# Changing an antibody Fv against B9LUV3

The target, UniProt B9LUV3: MVSLGLVVARFNDSVTEPMAEAAREAATDRDAVIVDEVSVPGAYDSPLAADRLARRDDVDAVAVVGAIVTGDTDHDHVIASATADKLTQVSLDRDTPVTFGVSGPGMSGAEARERIDKGADAAEAAIDLADELD

The starting Fv, its heavy (HC) and light (LC) chains each numbered sequentially: VH: QVQLVQSGAEVKKPGASVKVSCKGSGYTFTKYWMHWVRQAPGQRLEWIGEIYPGDSDTYYNQKFKGRVTLTVDISASTAYMELSSLRSEDTAVYYCARGRWVYKTGDYMDVWGQGTLVTVSS VL: DVVMTQSPLSLPVTPGEPASISCRSSQSLLHSRGNTYLSWYLQKPGQSPQLLIYGISNRFSGVPDRFSGSGSGTDFTLKISRVEAEDVGVYYCMQGTHQPYTFGQGTKVEIK

Co-folded model of the target and the binder:
């Protein structure tokens, strides 16, 4: 049974709240347990929260859900890449899977609903990694 | 008691614009989607789009491409739908409707405004 | 756009008898992770639409238990176990799986 930490960004909660719901449902469907959930202002703030969760002995993996929705600028893509880079560093530093379910800029209505599924994808990937690498 | 109260009926000429308001009360305005739906005489309901007041996330039916703008005024708990370049086929009752997107059950419209008749005639 | 087709379009009923309304979509309403976003609305004469059923089969608060929804994939049904006079109006199904959201043509239920 995998024990997960979940980080949820509040920015763009029209997307991130449903993403978190999807992640919780995916964990339940896999018989995983979310042992703690941390809310942060934005996806940019998630690496510190993920680090705190990944340090815990009772956390096997961390899933992060967030949104970066500010338009189709090069700046927004650089910000998303920096966040993903730091989350990867947390994963390596803590020897703990850290997955990142993020929705990107430039979304249509149909694409917006597909963003919700990325929350479930992140939780499932975290569970799969915890199982495979253990 | 959740209520949505819309602005009054409008008569417009082709080519003009109309802006319909929808004031919400009895709930946390920023935590629910506001949908706009219209119904031409004798026709089915037609979804125009939705806006989330909490972050202004907005989605439009492509049929109204470039002619519709959804906005909100959070301090007034009021949503607006502006439709430009009006045609006679835009004559319809326009509804606002509150929705909350839930992962298991999707987006459904649980409270509706009273409707605003917009008549486009020359 | 997903086309929603209702059957019948006109449904005269005798009070106390059951009614059944079919709604069919032009493509599957099954979302990528198994959820289906199908809802039913009633528009009584001279009124705004009101929500009856969401997520295929969930009755909205205050909706009598004589209303039930069922279905999957592309085929959905609203049933009224015993029609009452207050149930007259036009019933619409709506799909919310694919944007734009689309409604059926409506089924006019009336007392014969």
């Amino acid at each position: 049974m995998v024990s997960l930490g979940l980080v949820v960004a509040r920015f763009n909660d029209s997307v991130t709240e449903p993403m978190a719901e999807a992640a919780r449902e995916a964990a339940t469907d896999r018989d995983a347990v979310i042992v703690d959930e941390v809310s942060v202002p934005g996806a940019y703030d998630s690496p510190l929260a993920a680090d705190r969760l990944a340090r815990r002995d009772d956390v096997d993996a961390v899933a992060v859900v967030g949104a970066i929705v500010t338009g189709d600028t090069d700046h927004d893509h650089v910000i998303a890449s920096a966040t993903a880079d730091k989350l990867t560093q947390v994963s390596l530093d803590r020897d703990t899977p850290v997955t990142f379910g993020v929705s990107g800029p430039g979304m249509s209505g149909a694409e917006a609903r597909e963003r919700i599924d990325k929350g479930a994808d992140a939780a499932e990937a975290a569970i799969d990694l915890a199982d495979e690498l253990d | 008691q959740v209520q949505l109260v819309q602005s009054g009926a409008e008569v417009k000429k082709p080519g003009a614009s109309v802006k319909v308001s929808c004031k919400g009360s009895g709930y946390t305005f920023t935590k629910y989607w506001m949908h706009w739906v219209r119904q031409a005489p004798g026709q089915r309901l037609e979804w125009i789009g939705e806006i989330y007041p909490g972050d202004s996330d907005t989605y439009y039916n492509q049929k109204f491409k470039g002619r519709v703008t959804l906005t909100v005024d959070i301090s007034a708990s009021t949503a607006y739908m502006e439709l430009s370049s009006l045609r006679s086929e835009d004559t319809a009752v326009y509804y606002c409707a509150r929705g909350r997107w839930v992962y298991k059950t999707g987006d459904y419209m649980d409270v509706w405004g009273q409707g605003t008749l917009v008549t486009v005639s020359s | 756009d997903v086309v929603m087709t209702q059957s019948p379009l006109s449904l005269p009923v005798t009070p106390g008898e059951p009614a059944s309304i079919s709604c069919r979509s032009s493509q599957s309403l099954l979302h990528s992770r198994g959820n289906t976003y199908l809802s039913w609305y009633l528009q009584k004469p001279g009124q705004s639409p009101q929500l009856l059923i969401y997520g295929i089969s969930n009755r909205f608060s205050g909706v009598p238990d004589r209303f039930s929804g069922s279905g999957s994939g592309t085929d959905f049904t609203l049933k009224i176990s015993r029609v009452e006079a207050e149930d007259v109006g036009v019933y619409y199904c709506m799909q919310g799986t694919h944007q734009p959201y689309t409604f059926g043509q409506g089924t006019k239920v009336e007392i014969k």

All structures and binding effects here were predicted by a model, and none is an experimental finding.

## 1. HC D107S with LC H31Y, R59T, H98K and Q99Y

The predicted effect of these changes on binding was slightly positive, and all were carried forward. HC Ser107 gave up a salt bridge to target Arg113, but both new tyrosines, LC Tyr31 and Tyr99, packed against that arginine and hydrogen-bonded to it, Tyr31 to its backbone. LC positions 59 and 98 made no lasting contact. The tyrosines may have outweighed the lost bridge, though neither was introduced alone.

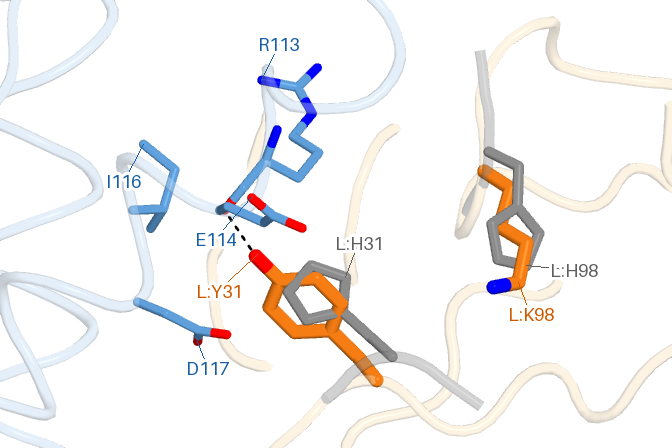
LC H31Y and H98K with target Arg113 and Asp117, showing old side chains in gray, new ones in orange and target residues in blue. Each close-up shows one of several predicted models, with close polar atoms joined by dashes; the text goes by what most predictions agree on, which may be fewer bonds.

## 2. LC S32Y and Y99R

Now, when it came to this pair, predicted binding got far worse. The mutant could not be placed reliably, so we have only the old contacts to go on. LC Ser32 had hydrogen-bonded to target Asp117, where a bulky ring might not fit, and LC Arg99 may have been repelled by target Arg113.

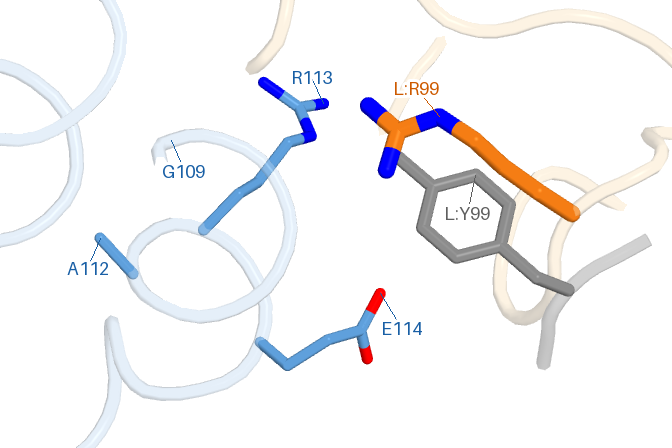
LC Y99R with target Gly109 and Arg113.

## 3. HC K31R and V102T with LC K98H

This mutant was predicted to bind about as well as the best design so far, and was not kept. HC Arg31 lost the lysine's salt bridge to target Asp13, and HC Tyr52 lost its hydrogen bond there, apparently at little cost. HC position 102 still only grazed target Glu21, and LC position 98 stayed out of contact.

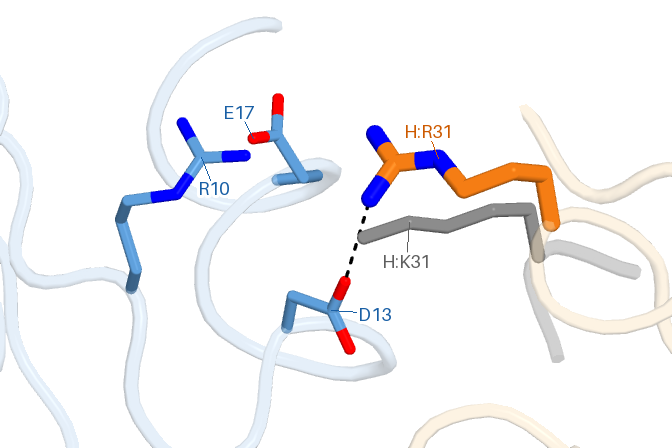
HC K31R with target Arg10, Asp13 and Glu17.

## 4. HC Y52H and Y59W

The modelled interaction with the target suffered after these CDR-H2 changes. HC His52 still rested against target Ser14 but lost the tyrosine's hydrogen bond and packing with Asp13. HC Trp59 spread over target Gly106 through Ser108, giving up a hydrogen bond to Arg115. Other polar contacts went too, and the broader packing probably could not repay them.

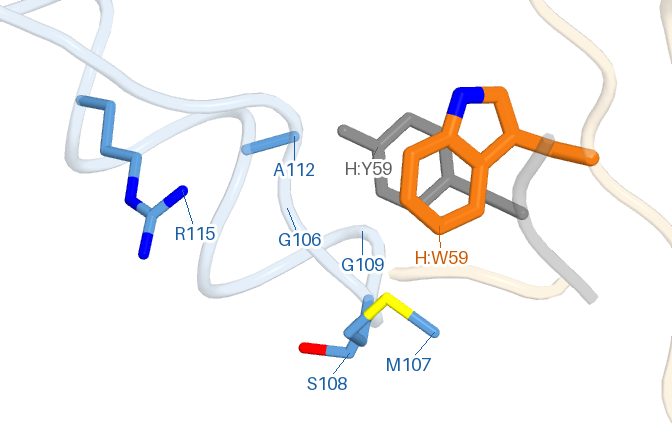
HC Y59W with target Gly106, Met107, Ser108 and Arg115.

## 5. LC N35K and K98H

Predicted affinity after these changes improved slightly, making this the best design so far. In CDR-L1, Asn35 had made no stable contact, whereas the longer, positive lysine reached target Glu25 to form a salt bridge. That was the likely source of the gain, since LC position 98, now histidine again, engaged nothing.

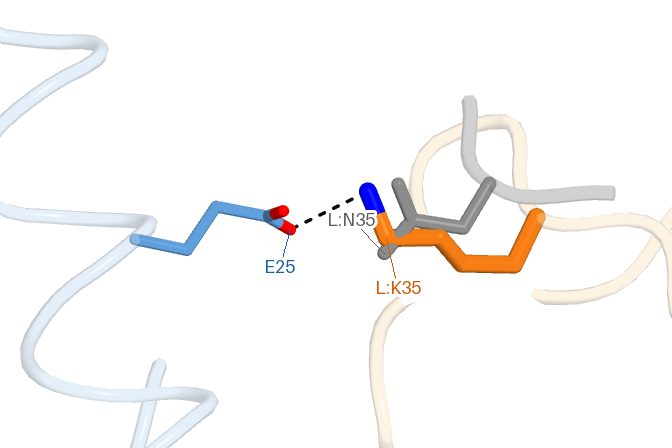
LC N35K with target Glu25.

## 6. HC G54Y with LC K35N and T59R

This complex was predicted to bind far less tightly than the best design so far, and no trustworthy structure emerged. The LC lysine that had paired with target Glu25 was gone, while the other two positions had not been in steady contact. Perhaps CDR-H2 needed glycine's small size or flexibility, but this mutant could not establish that.

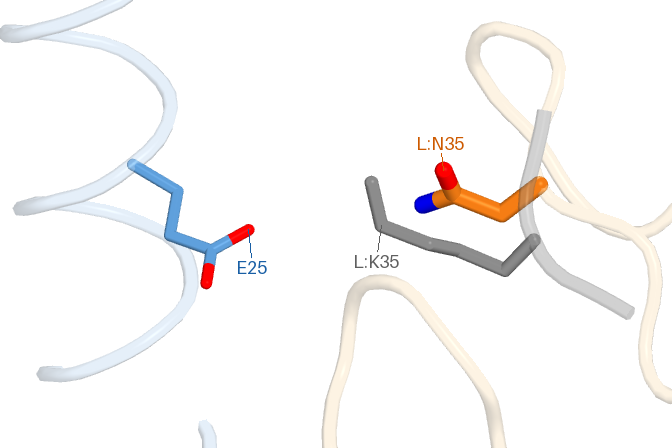
LC K35N with target Glu25.

## 7. HC V102T and S107D

The computed effect of these CDR-H3 changes was neutral, and they were left behind. You might have expected HC Asp107 to recover its salt bridge with target Arg113, but like the serine it merely brushed that residue. HC Thr102 stayed as peripheral to target Glu21 as the valine had been.

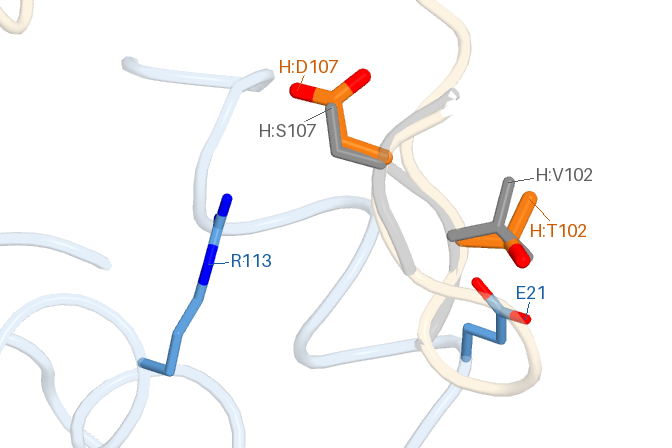
HC V102T and S107D with target Glu21 and Arg113.

## 8. HC V102T with LC K35N and Y99W

Now, with this combination, predicted binding got slightly worse. LC Asn35 lost the salt bridge to target Glu25. LC Trp99 lay against target Ala110 and Arg113 without the tyrosine's hydrogen bond, and HC Thr102 remained marginal. A cost from the missing bridge would fit what we saw in mutant 5.

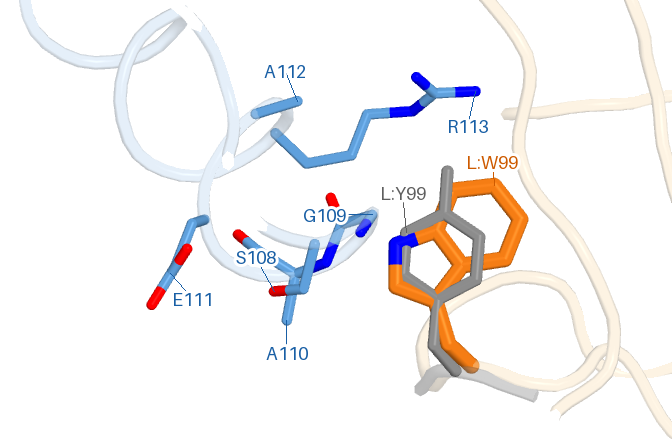
LC Y99W with target Ala110 and Arg113.

## 9. HC W33Q and Y59W with LC Y37W

This mutant bound the target far worse in the prediction, with no dependable arrangement to inspect. HC Trp33 had packed against target Ser14, while HC Tyr59 and LC Tyr37 had only skimmed target Ala112 and Arg113, respectively. Removing one ring may have left a gap, and enlarging the others may have caused crowding.

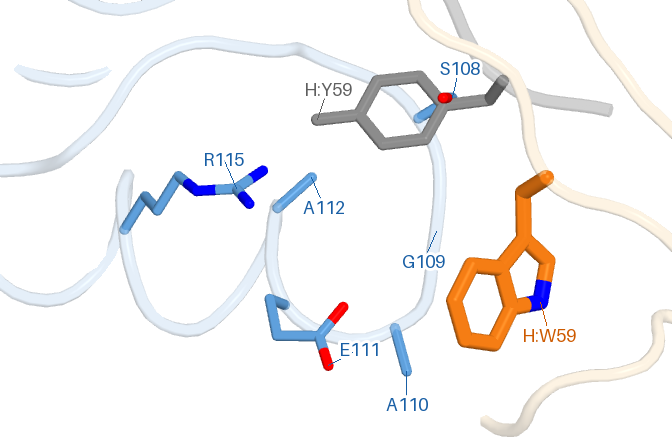
HC Y59W with target Gly109, Ala112 and Arg115.

## 10. HC D57N

The predicted interaction benefited from this single change, which was carried forward. Aspartate and asparagine both hydrogen-bonded to target Ser14, so the contacts did not explain the gain. One possibility was that shedding a negative charge helped a loop whose HC Asp55 already sat near target Asp13.

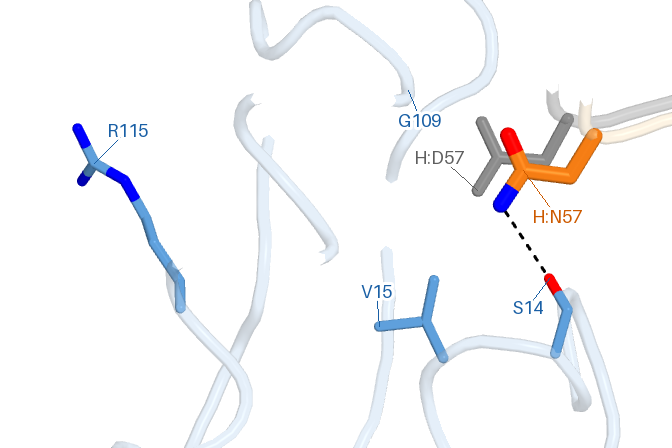
HC D57N with target Ser14 and Arg115.

## 11. HC N57E with LC K35N and T59R

Computed affinity after these changes was reduced. HC Glu57 traded the hydrogen bond to target Ser14 for a salt bridge with Arg115. LC Asn35 let go of target Glu25, and LC Arg59 found no partner. Either lost contact, or the restored negative charge, could have been responsible.

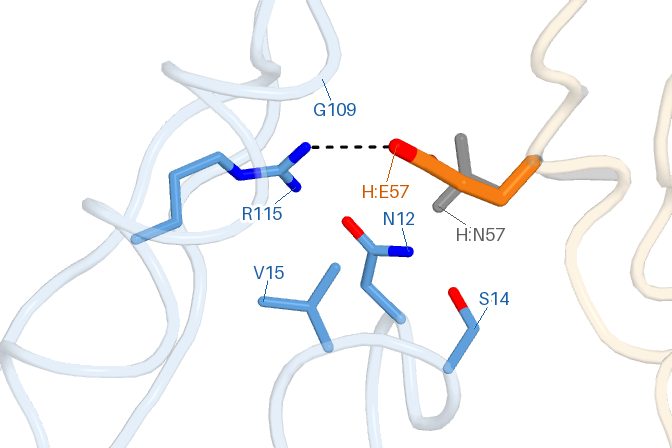
HC N57E with target Asn12, Ser14 and Arg115.

## 12. LC Y99W

With this change alone, the complex was predicted to bind about as tightly as the best design so far, which kept its tyrosine. LC Trp99 lost the hydrogen bond to target Arg113 but preserved the packing. This suggested that an aromatic face against the arginine mattered more than the hydroxyl.

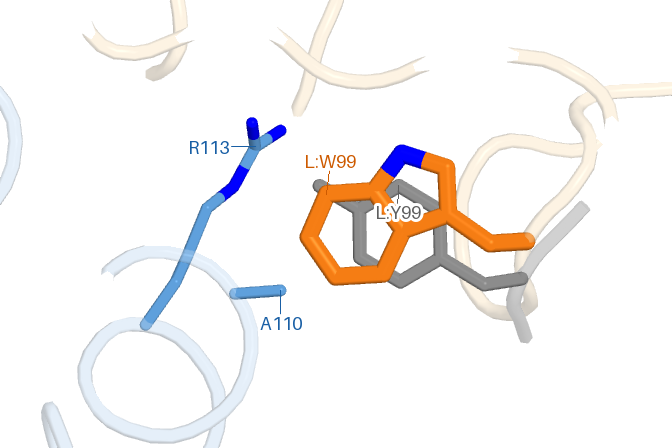
LC Y99W with target Ala110 and Arg113.

## 13. HC N57E and V102T with LC S39N

The predicted effect of these changes was slightly negative. HC Glu57 bridged to target Arg115 and hydrogen-bonded to Asn12, but again left Ser14. HC Thr102 hardly met the target, and LC position 39 had no steady contact before or after. Because LC Lys35 remained this time, suspicion fell more on the glutamate, though it was not isolated.

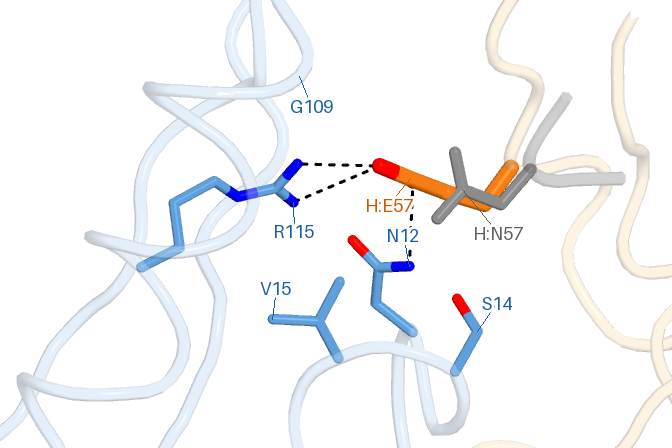
HC N57E with target Asn12, Ser14 and Arg115.

## 14. HC K31R with LC Y31N

Now, when it came to this pair, predicted binding stayed about where it was, and neither change was kept. HC Arg31 held the salt bridge to target Asp13 and added one to Glu17. LC Asn31 lost the tyrosine's hydrogen bond to the backbone of target Glu114, and LC Ser32 released target Asp117. Gains and losses may have cancelled, or both positions may simply have been tolerant.

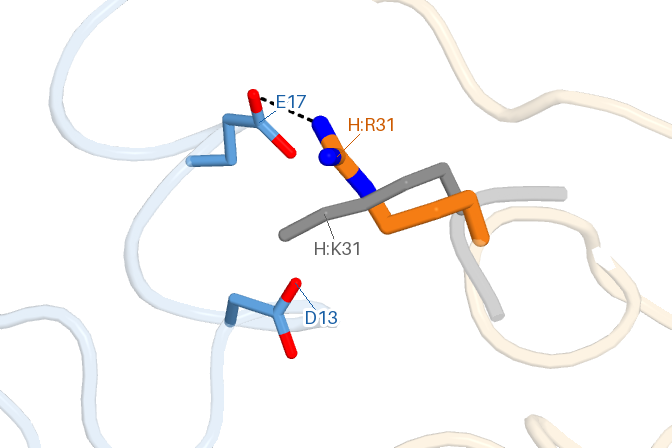
HC K31R with target Asp13 and Glu17.

## What the predictions favored

The best design overall was mutant 10: VH: QVQLVQSGAEVKKPGASVKVSCKGSGYTFTKYWMHWVRQAPGQRLEWIGEIYPGDSNTYYNQKFKGRVTLTVDISASTAYMELSSLRSEDTAVYYCARGRWVYKTGSYMDVWGQGTLVTVSS VL: DVVMTQSPLSLPVTPGEPASISCRSSQSLLYSRGKTYLSWYLQKPGQSPQLLIYGISNTFSGVPDRFSGSGSGTDFTLKISRVEAEDVGVYYCMQGTHYPYTFGQGTKVEIK

It carried HC D57N and D107S with LC H31Y, N35K, R59T and Q99Y. Its predicted binding was far better than that of the starting Fv, with moderate confidence in the interface.

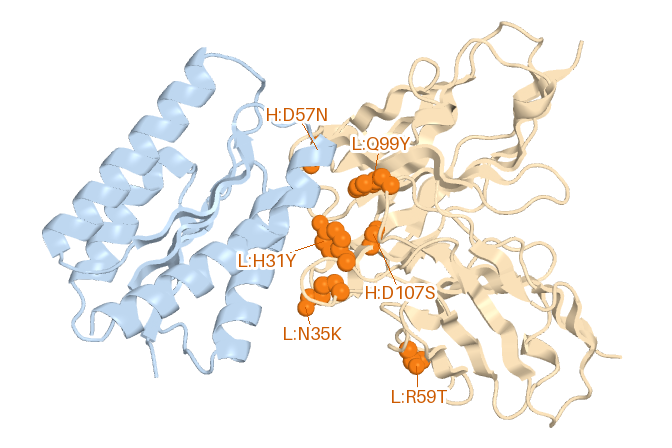
The whole final complex, with the target pale blue, the binder pale orange and side chains that differ from the start as orange spheres.

So what did this target want? Around its Arg113, the predictions favored aromatic rings, namely HC Tyr59 and Trp101 and LC Tyr99 and Tyr101, with HC Glu50 supplying the opposite charge. Tryptophan also served at LC position 99. HC Tyr103 lay along the target helix from Glu21 to Glu25.

The target's acidic residues suited positive partners: LC Lys35 for Glu25, LC Arg33 for Asp121 and Glu124, and, less critically, HC Lys31 for Asp13. Around target Ser14, the predictions favored the rings of HC Trp33 and Tyr52, plus a neutral amide at HC position 57.

They argued against an acid at that position, even one offering a salt bridge. More tentatively, because these changes came in groups, they discouraged arginine at LC position 99, losing HC Trp33 or Tyr52, and adding bulk at HC positions 54 and 59 or LC positions 32 and 37.